# Interface mutations in an antibody Fv modelled against a SpoVT-AbrB domain-containing protein

The surface covered by the antibody consisted mainly of β-strands, with adjoining loops and the edge of a helix, and mixed aliphatic side chains with glutamines and basic residues. It belonged to a SpoVT-AbrB domain-containing protein from Bacillales.

Target sequence: MNNDNTIAAFHIKSNKGGILKLNTNKMYHWHIPKPLRTKVHQGDIVLVRTARGLEQVLVMKVFREEFEETQRKYKQVVKVLERAPKKEPVRNEG

Starting Fv: VH: QVQLQQSGPRLVRPSQTLSLTCAISGDSIKNSRVVWNWIRQSPSRGLEWLGYTFYSLTWINDYAVSVKSRITVNPDTSRNQFTLQLNSVTPEDTALYYCARGGVDGRLDYWGQGTLVTVSS VL: QSALTQPASVSGSPGQSITISCTGTSSDIDDDNYVSWYQQHPDKAPKVLLYYVSKRPSGVSSRFSGSKSGNTASLTISGLQAEDQADYHCSSLDINNLTVFGGGTKLTVL

The two are predicted to dock like this:
Amino acid sequence: MNNDNTIAAFHIKSNKGGILKLNTNKMYHWHIPKPLRTKVHQGDIVLVRTARGLEQVLVMKVFREEFEETQRKYKQVVKVLERAPKKEPVRNEG
Amino acid sequence: QVQLQQSGPRLVRPSQTLSLTCAISGDSIKNSRVVWNWIRQSPSRGLEWLGYTFYSLTWINDYAVSVKSRITVNPDTSRNQFTLQLNSVTPEDTALYYCARGGVDGRLDYWGQGTLVTVSS
Amino acid sequence: QSALTQPASVSGSPGQSITISCTGTSSDIDDDNYVSWYQQHPDKAPKVLLYYVSKRPSGVSSRFSGSKSGNTASLTISGLQAEDQADYHCSSLDINNLTVFGGGTKLTVL
């Protein structure tokens, strides 16, 4: 059952020829809006809203976070830009 | 002050390509805080979002399903402008076309003056 | 694809308050959606009145307010003035997380 509503992701610093450079110092969280709930998976590159604009991130984890009464909301995932590769389950580059 | 100035033909024949240009002043097309949109308006369908382009690490585009097979939105950084190209037009594409800037929060805060495009023989 | 439903027209007298509704499916308007409102006078481009349901840009009168309940967003105009006579459009996201508009509402000030 897929009721996951949140991603943890790294910001992408560059993407040259499919080689990603990540900001791995900190993972940030984004909310998955209902239209995207079943469409966002670990390893996807997604577009997210930030205070600085729309930015690309690499999805590291998809999970459920229960809504809290604090009114705190993460900014949203906007769309999936690139799906995780399927046919090479293990790679050491990144 | 941000201004969007539209240009392009006002009459297009069926089956041809509609091309419009939106020139940006007071902002940069590579402004990563904003998104550059095309919207059209007709009496029968009201406002209809068509597509966008914007720069975030790469150029990113998306389009409305109703026109996705026929539309391209292209940035031109050297002229600080973006274009709409809609192929294989029919009279149903007759509309008032707008370009608009979208903010980080999704609001369309600056709009071009509009270009009424008629598609007819 | 889902369209947002607005009344085709509403009317009011100067000084009154009016409310324009914008109803979507649970996919188009719910807890996760950004809703915006635009005012459009004849022969003019739309102008943003509200975004994120209820926030006003600088320069927009506090007479314009917004709210959302369930699958319906509402624009309320208080202290109605002749200059408020215009078309009003709501917007939100569709099933593909792309912008959709309502059909528009013509406001007549009597």

All structures and binding outcomes described here came from computation, and none was measured experimentally. Residues were numbered sequentially along each chain, without an antibody numbering scheme. Each round mutated the reference, meaning the best design so far, and mutations were carried forward only when a variant became the new reference.

## Round 1

The light chain received serine in place of Tyr34 and isoleucine in place of Asn97. The tyrosine had rested against target Arg49 and Gln76, while the asparagine had touched target Val78 and hydrogen-bonded to its backbone. Predicted binding was essentially unchanged. Light Ser34 made no lasting contact and light Ile97 kept only the Val78 packing, suggesting that the lost interactions were dispensable in this design.

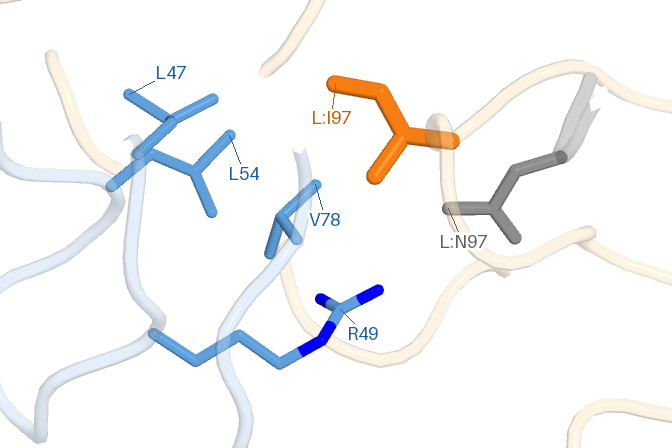
Isoleucine (orange) in place of light Asn97 (gray, overlaid on the new pose), with target Leu47, Arg49, Leu54 and Val78 in blue. In every panel, a dashed line is a polar contact in that particular model; the discussion ignores those that don't recur across predictions.

## Round 2

Tryptophan was introduced in place of light Asp31, which had no stable target contact, and valine in place of light Ile95, which had grazed target Pro35 and Lys39. The pair was expected to enhance affinity, and the variant became the reference. Light Val95 packed against Pro35, whereas light Trp31 found no steady partner. The smaller valine may have fitted the proline ring better, although neither mutation was tested alone.

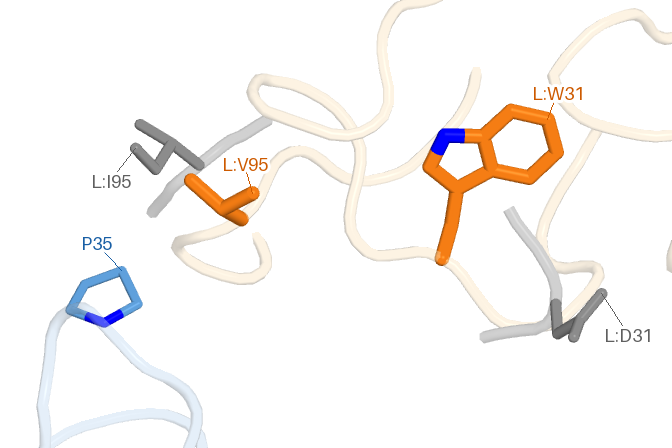
Tryptophan in place of light Asp31 and valine in place of light Ile95, shown with target Pro35.

## Round 3

In heavy CDR-H2, isoleucine stood in place of Leu57 and glutamine in place of Thr58. The leucine had contacted target Ile12 and Gln56, and the threonine had hydrogen-bonded to Gln56. These mutations were predicted to impair binding. Heavy Ile57 kept both partners and added target Ser14, but heavy Gln58 only brushed Gln56. Loss of the hydrogen bond may have outweighed new packing here and at target Leu54 and Arg49.

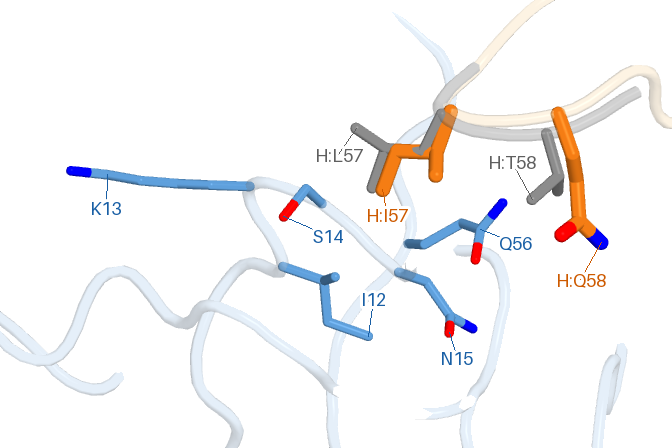
Isoleucine in place of heavy Leu57 and glutamine in place of heavy Thr58, near target Ile12, Ser14 and Gln56.

## Round 4

This variant carried glutamine in place of heavy Tyr52, which had lightly touched target Leu47 and Leu54, and leucine in place of light Asp32, which had no steady partner in the reference. Expected affinity stayed about the same. Neither new residue engaged the target. Heavy Ile60 lost its packing on target Gln56, while heavy Arg33 no longer lay near the like-charged target Arg52, and these effects may have cancelled.

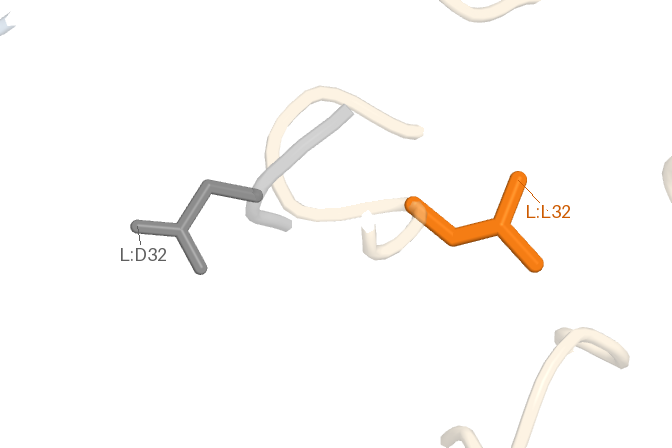
Leucine in place of light Asp32, with no target residue close enough to draw.

## Round 5

Serine in place of heavy Leu57 was combined with isoleucine in place of light Val95. The leucine had packed against target Ile12 and Gln56, and the valine against target Pro35. A reduction in affinity was expected. Light Ile95 still reached Pro35, and heavy Ser57 hydrogen-bonded to the Ile12 backbone. Target Lys79 switched its hydrogen bond from the heavy Asn61 backbone to heavy Tyr52. The serine's polar contact was probably a poor substitute for nonpolar packing.

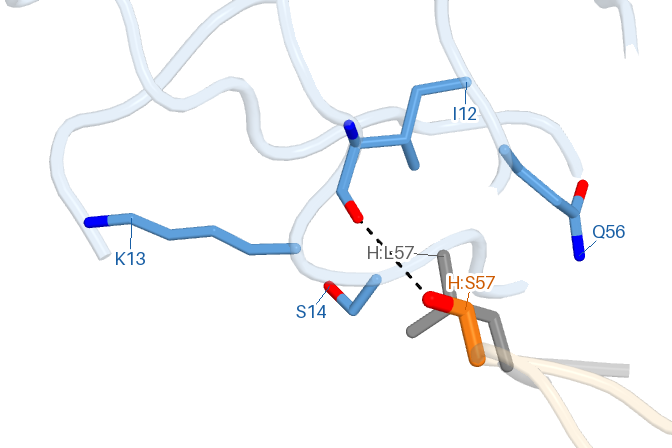
Serine in place of heavy Leu57, beside target Ile12, Lys13, Ser14 and Gln56.

## Round 6

The mutations were phenylalanine in place of heavy Thr58, a hydrogen-bond partner of target Gln56, and serine in place of light Asn97. The asparagine had bonded to target Arg49, Gln76 and the Val77 backbone, and had touched Val78. Binding was predicted to be severely impaired. No reliable complex emerged, so the loss of polar contacts at either site remained only a possible explanation.

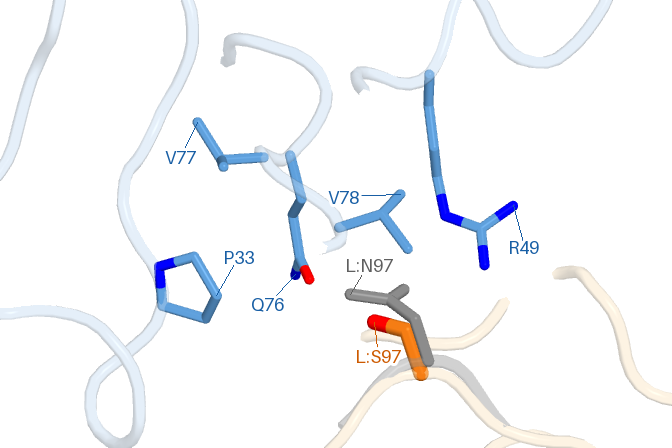
Serine in place of light Asn97, overlaid on the earlier pose near target Arg49, Gln76, Val77 and Val78.

## Round 7

Phenylalanine in place of heavy Thr58 was next paired with serine in place of heavy Arg33. The threonine had bonded to target Gln56, and the arginine had sat near target Arg52. This combination was expected to reduce affinity greatly, and the Fv could not be placed with confidence. The phenylalanine shared with round 6, bulky and lacking a hydroxyl, was the likeliest cause, though it was never isolated.

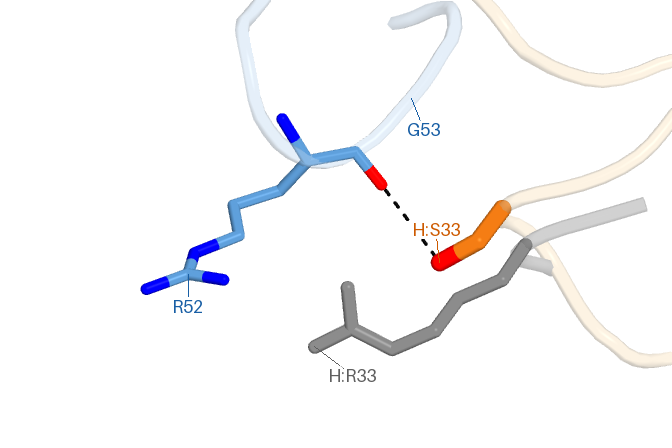
Serine in place of heavy Arg33, with target Arg52 and Gly53.

## Round 8

The heavy chain took threonine in place of Ile60 and isoleucine in place of Val104. Ile60 had covered target Leu47, Gln56 and Leu81, while Val104 had packed against target Gly53 and Leu54 and bonded through its backbone to Arg49. The prediction was a large impairment of binding, with no dependable bound structure. Reduced hydrophobic contact at heavy position 60 or crowding at 104 could have been responsible.

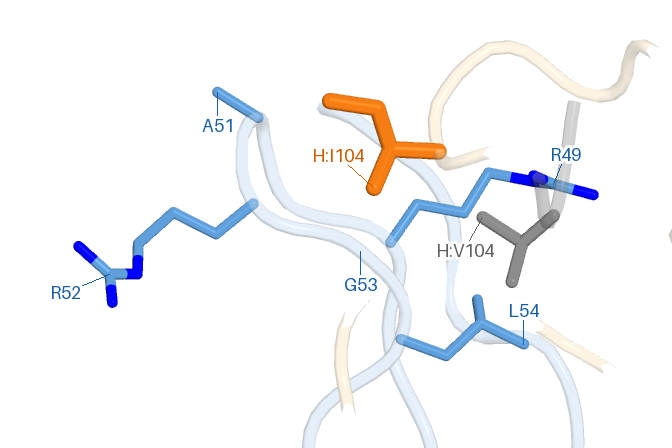
Isoleucine in place of heavy Val104, overlaid on the earlier pose near target Arg49, Gly53 and Leu54.

## Round 9

Glycine was tested in place of heavy Ser32, a CDR-H1 residue without a persistent target contact. Little change in affinity was expected. The glycine only skimmed target Arg52, Gly53 and Leu54, consistent with a peripheral position where the serine side chain contributed little.

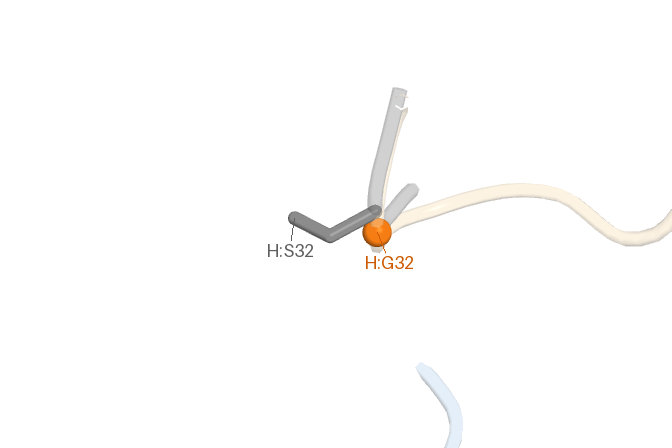
Glycine in place of heavy Ser32, with no target residue near enough to show.

## Round 10

Tyrosine in place of heavy Leu57 accompanied glutamate in place of light Tyr34. The leucine had lain against target Ile12 and Gln56, and the light-chain tyrosine had made glancing contact with target Arg49 and Lys75. Together they were predicted to impair binding sharply. The bound arrangement was uncertain. An aromatic ring may have fitted poorly beside Ile12, but the glutamate could also have contributed.

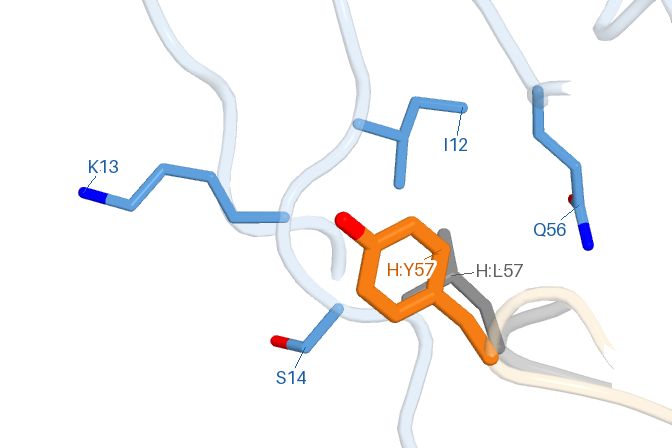
Tyrosine in place of heavy Leu57, near target Ile12, Lys13, Ser14 and Gln56.

## Round 11

The sole mutation was arginine in place of heavy Leu57, the neighbour of target Ile12 and Gln56. It was expected to reduce affinity. Although no trustworthy contacts could be assigned, the result isolated this position. A preference for leucine's nonpolar shape would also fit the earlier isoleucine, serine and tyrosine variants.

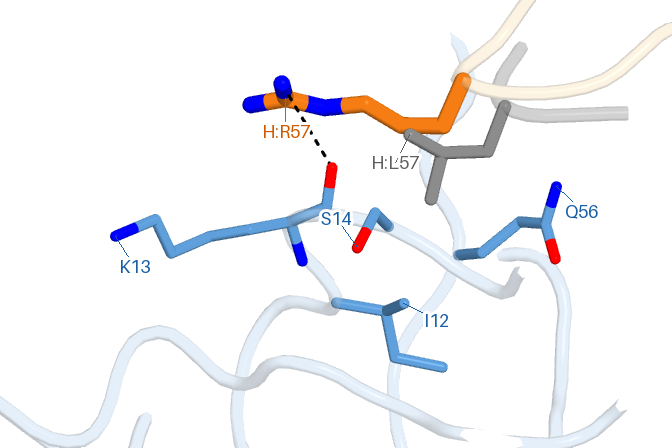
Arginine in place of heavy Leu57, with target Ile12, Lys13, Ser14 and Gln56.

## Round 12

Serine was put in place of heavy Ile60 and tyrosine in place of heavy Asn61. The isoleucine had contacted target Leu47, Gln56 and Leu81, and the asparagine backbone had bonded to target Lys79. Expected affinity fell steeply, and modelling yielded no convincing complex. As in round 8, a small polar residue may have covered the target leucines inadequately.

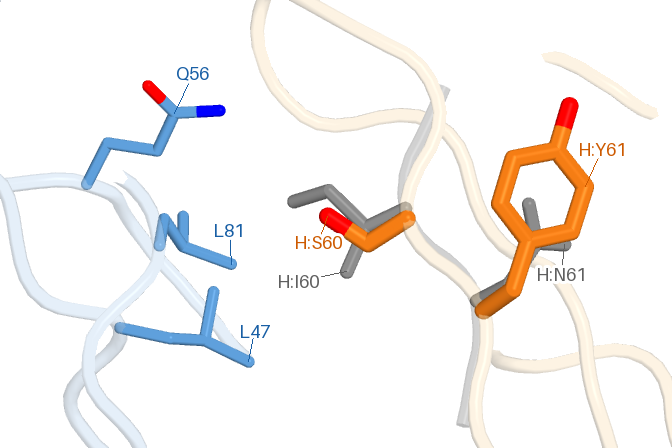
Serine in place of heavy Ile60 and tyrosine in place of heavy Asn61, with target Leu47, Gln56 and Leu81.

## Round 13

Leucine in place of heavy Phe54 came with glycine in place of light Asp30. The phenylalanine had packed against target Leu47 and Leu54, and the aspartate had hydrogen-bonded to target Gln76. The mutations were predicted to improve binding and entered the reference. Heavy Leu54 only grazed target Leu54, light Gly30 had no regular partner, and heavy Ile60 lost contact with target Gln56. These contacts did not explain the gain.

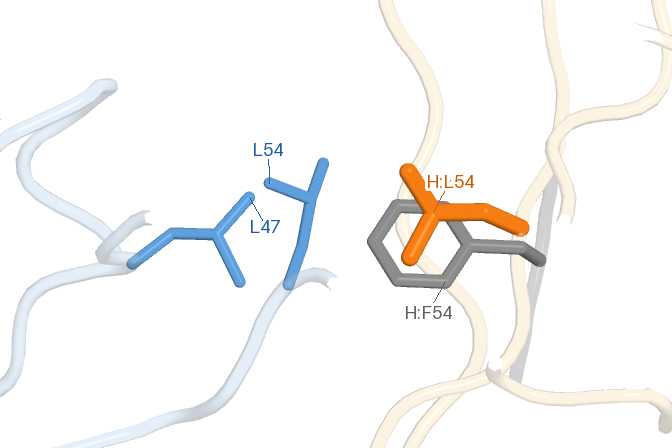
Leucine in place of heavy Phe54, beside target Leu47 and Leu54.

## Round 14

Arginine was introduced in place of light Asp32, which by then hydrogen-bonded to target Gln76. This mutation was expected to enhance affinity and was retained in the new reference. The arginine bonded to the target Tyr74 backbone. Nearby, light Trp31 settled against target Pro33, and light Tyr34 gained packing and a hydrogen bond with Gln76. The longer side chain, a hydrogen-bond donor, may have helped seat CDR-L1.

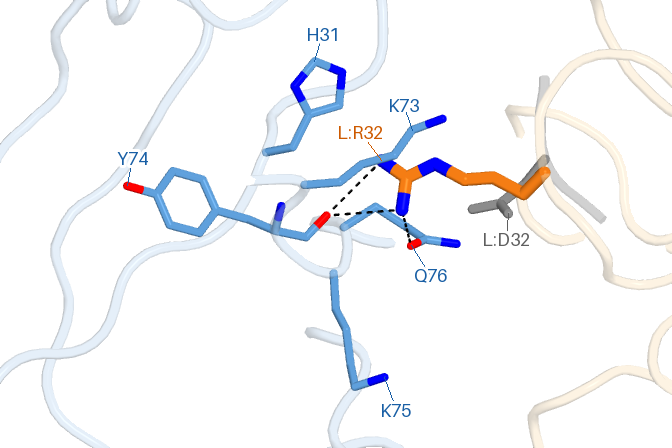
Arginine in place of light Asp32, near target His31, Tyr74, Lys75 and Gln76.

## Round 15

The heavy chain received asparagine in place of Ser32, which had brushed target Arg52, Gly53 and Leu54, and glutamate in place of Ile60, which had covered target Leu47 and Leu81. Strongly impaired binding was predicted. Heavy Asn32 formed a backbone-to-backbone hydrogen bond with target Leu54, and heavy Arg33 approached the like-charged Arg52. Heavy Glu60 kept Leu81, lost Leu47 and formed a salt bridge with target Lys79, whose bridge to heavy Asp62 disappeared. The glutamate apparently exchanged one ion pair for another at the cost of hydrophobic packing.

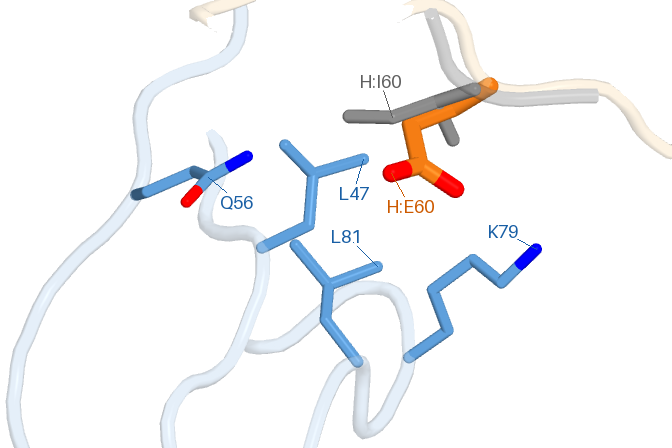
Glutamate in place of heavy Ile60, among target Leu47, Gln56, Lys79 and Leu81.

## Round 16

The light chain carried tryptophan in place of Arg32 and aspartate in place of Asn97. The arginine had bonded to the target Tyr74 backbone, while the asparagine had bonded to target Arg49 and touched Val78. The pair was expected to reduce affinity substantially. Light Asp97 kept Val78, formed a salt bridge with Arg49 and bonded to target Gln76. Light Trp32 packed against Gln76, which lost its contacts with light Trp31 and Tyr34. Disruption of CDR-L1 probably outweighed the new salt bridge.

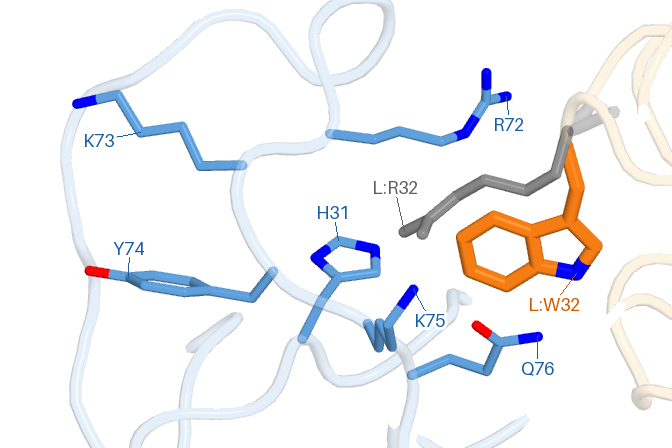
Tryptophan in place of light Arg32, near target His31, Tyr74, Lys75 and Gln76.

## Round 17

Serine in place of heavy Tyr52 was combined with asparagine in place of heavy Ser56. The tyrosine had just reached target Val78, while Ser56 had bonded to the target Leu54 backbone and, through its own backbone, to target Gln56. The mutations were predicted to impair binding. Heavy Asn56 preserved those bonds, heavy Ser52 lacked a steady contact, and heavy Arg33 bonded to the target Arg52 backbone. However, light Arg32 lost its bond to target Tyr74 and light Tyr34 its packing on Gln76, suggesting that the Fv had shifted.

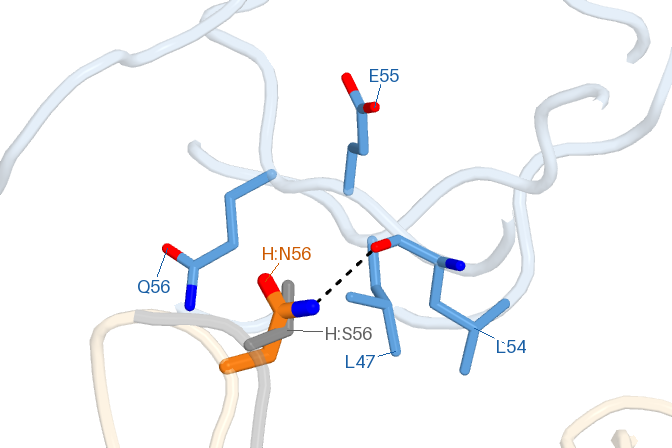
Asparagine in place of heavy Ser56, with target Leu47, Leu54, Glu55 and Gln56.

## Final design and target preferences

The best design was the reference from round 14, which combined heavy Leu54 with light Gly30, Trp31, Arg32 and Val95. It was predicted to bind far better than the starting Fv, with moderate confidence in the modelled interface.

Final Fv: VH: QVQLQQSGPRLVRPSQTLSLTCAISGDSIKNSRVVWNWIRQSPSRGLEWLGYTLYSLTWINDYAVSVKSRITVNPDTSRNQFTLQLNSVTPEDTALYYCARGGVDGRLDYWGQGTLVTVSS VL: QSALTQPASVSGSPGQSITISCTGTSSDIGWRNYVSWYQQHPDKAPKVLLYYVSKRPSGVSSRFSGSKSGNTASLTISGLQAEDQADYHCSSLDVNNLTVFGGGTKLTVL

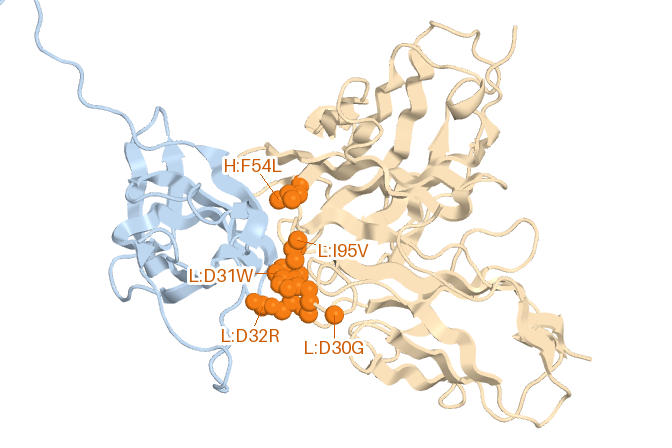
The final complex, with the target in pale blue, the Fv in pale orange and side chains differing from the start as orange spheres.

The predictions favored a CDR-H2 with aliphatic side chains on the target's nonpolar patches: heavy Leu57 against Ile12, and heavy Ile60 against Leu47 and Leu81. Small hydroxyl residues at heavy 56 and 58 bonded to the target strand carrying Leu54 and Gln56. Heavy Asn61 and Asp62 held target Lys79, while heavy Val104 and light Asn97 engaged target Arg49. Arginine was favored at light 32, where it reached the target Tyr74 backbone, flanked by aromatic residues on target Pro33 and Gln76. Light Val95 covered target Pro35.

The predictions disfavored replacing heavy Leu57, enlarging heavy Thr58, or making heavy Ile60 polar or charged. New salt bridges did not compensate in variants that also lost established packing. Among these preferences, only those at heavy 57 and light 32 were supported by single mutations, and the others were inferred from paired mutations and modelled contacts.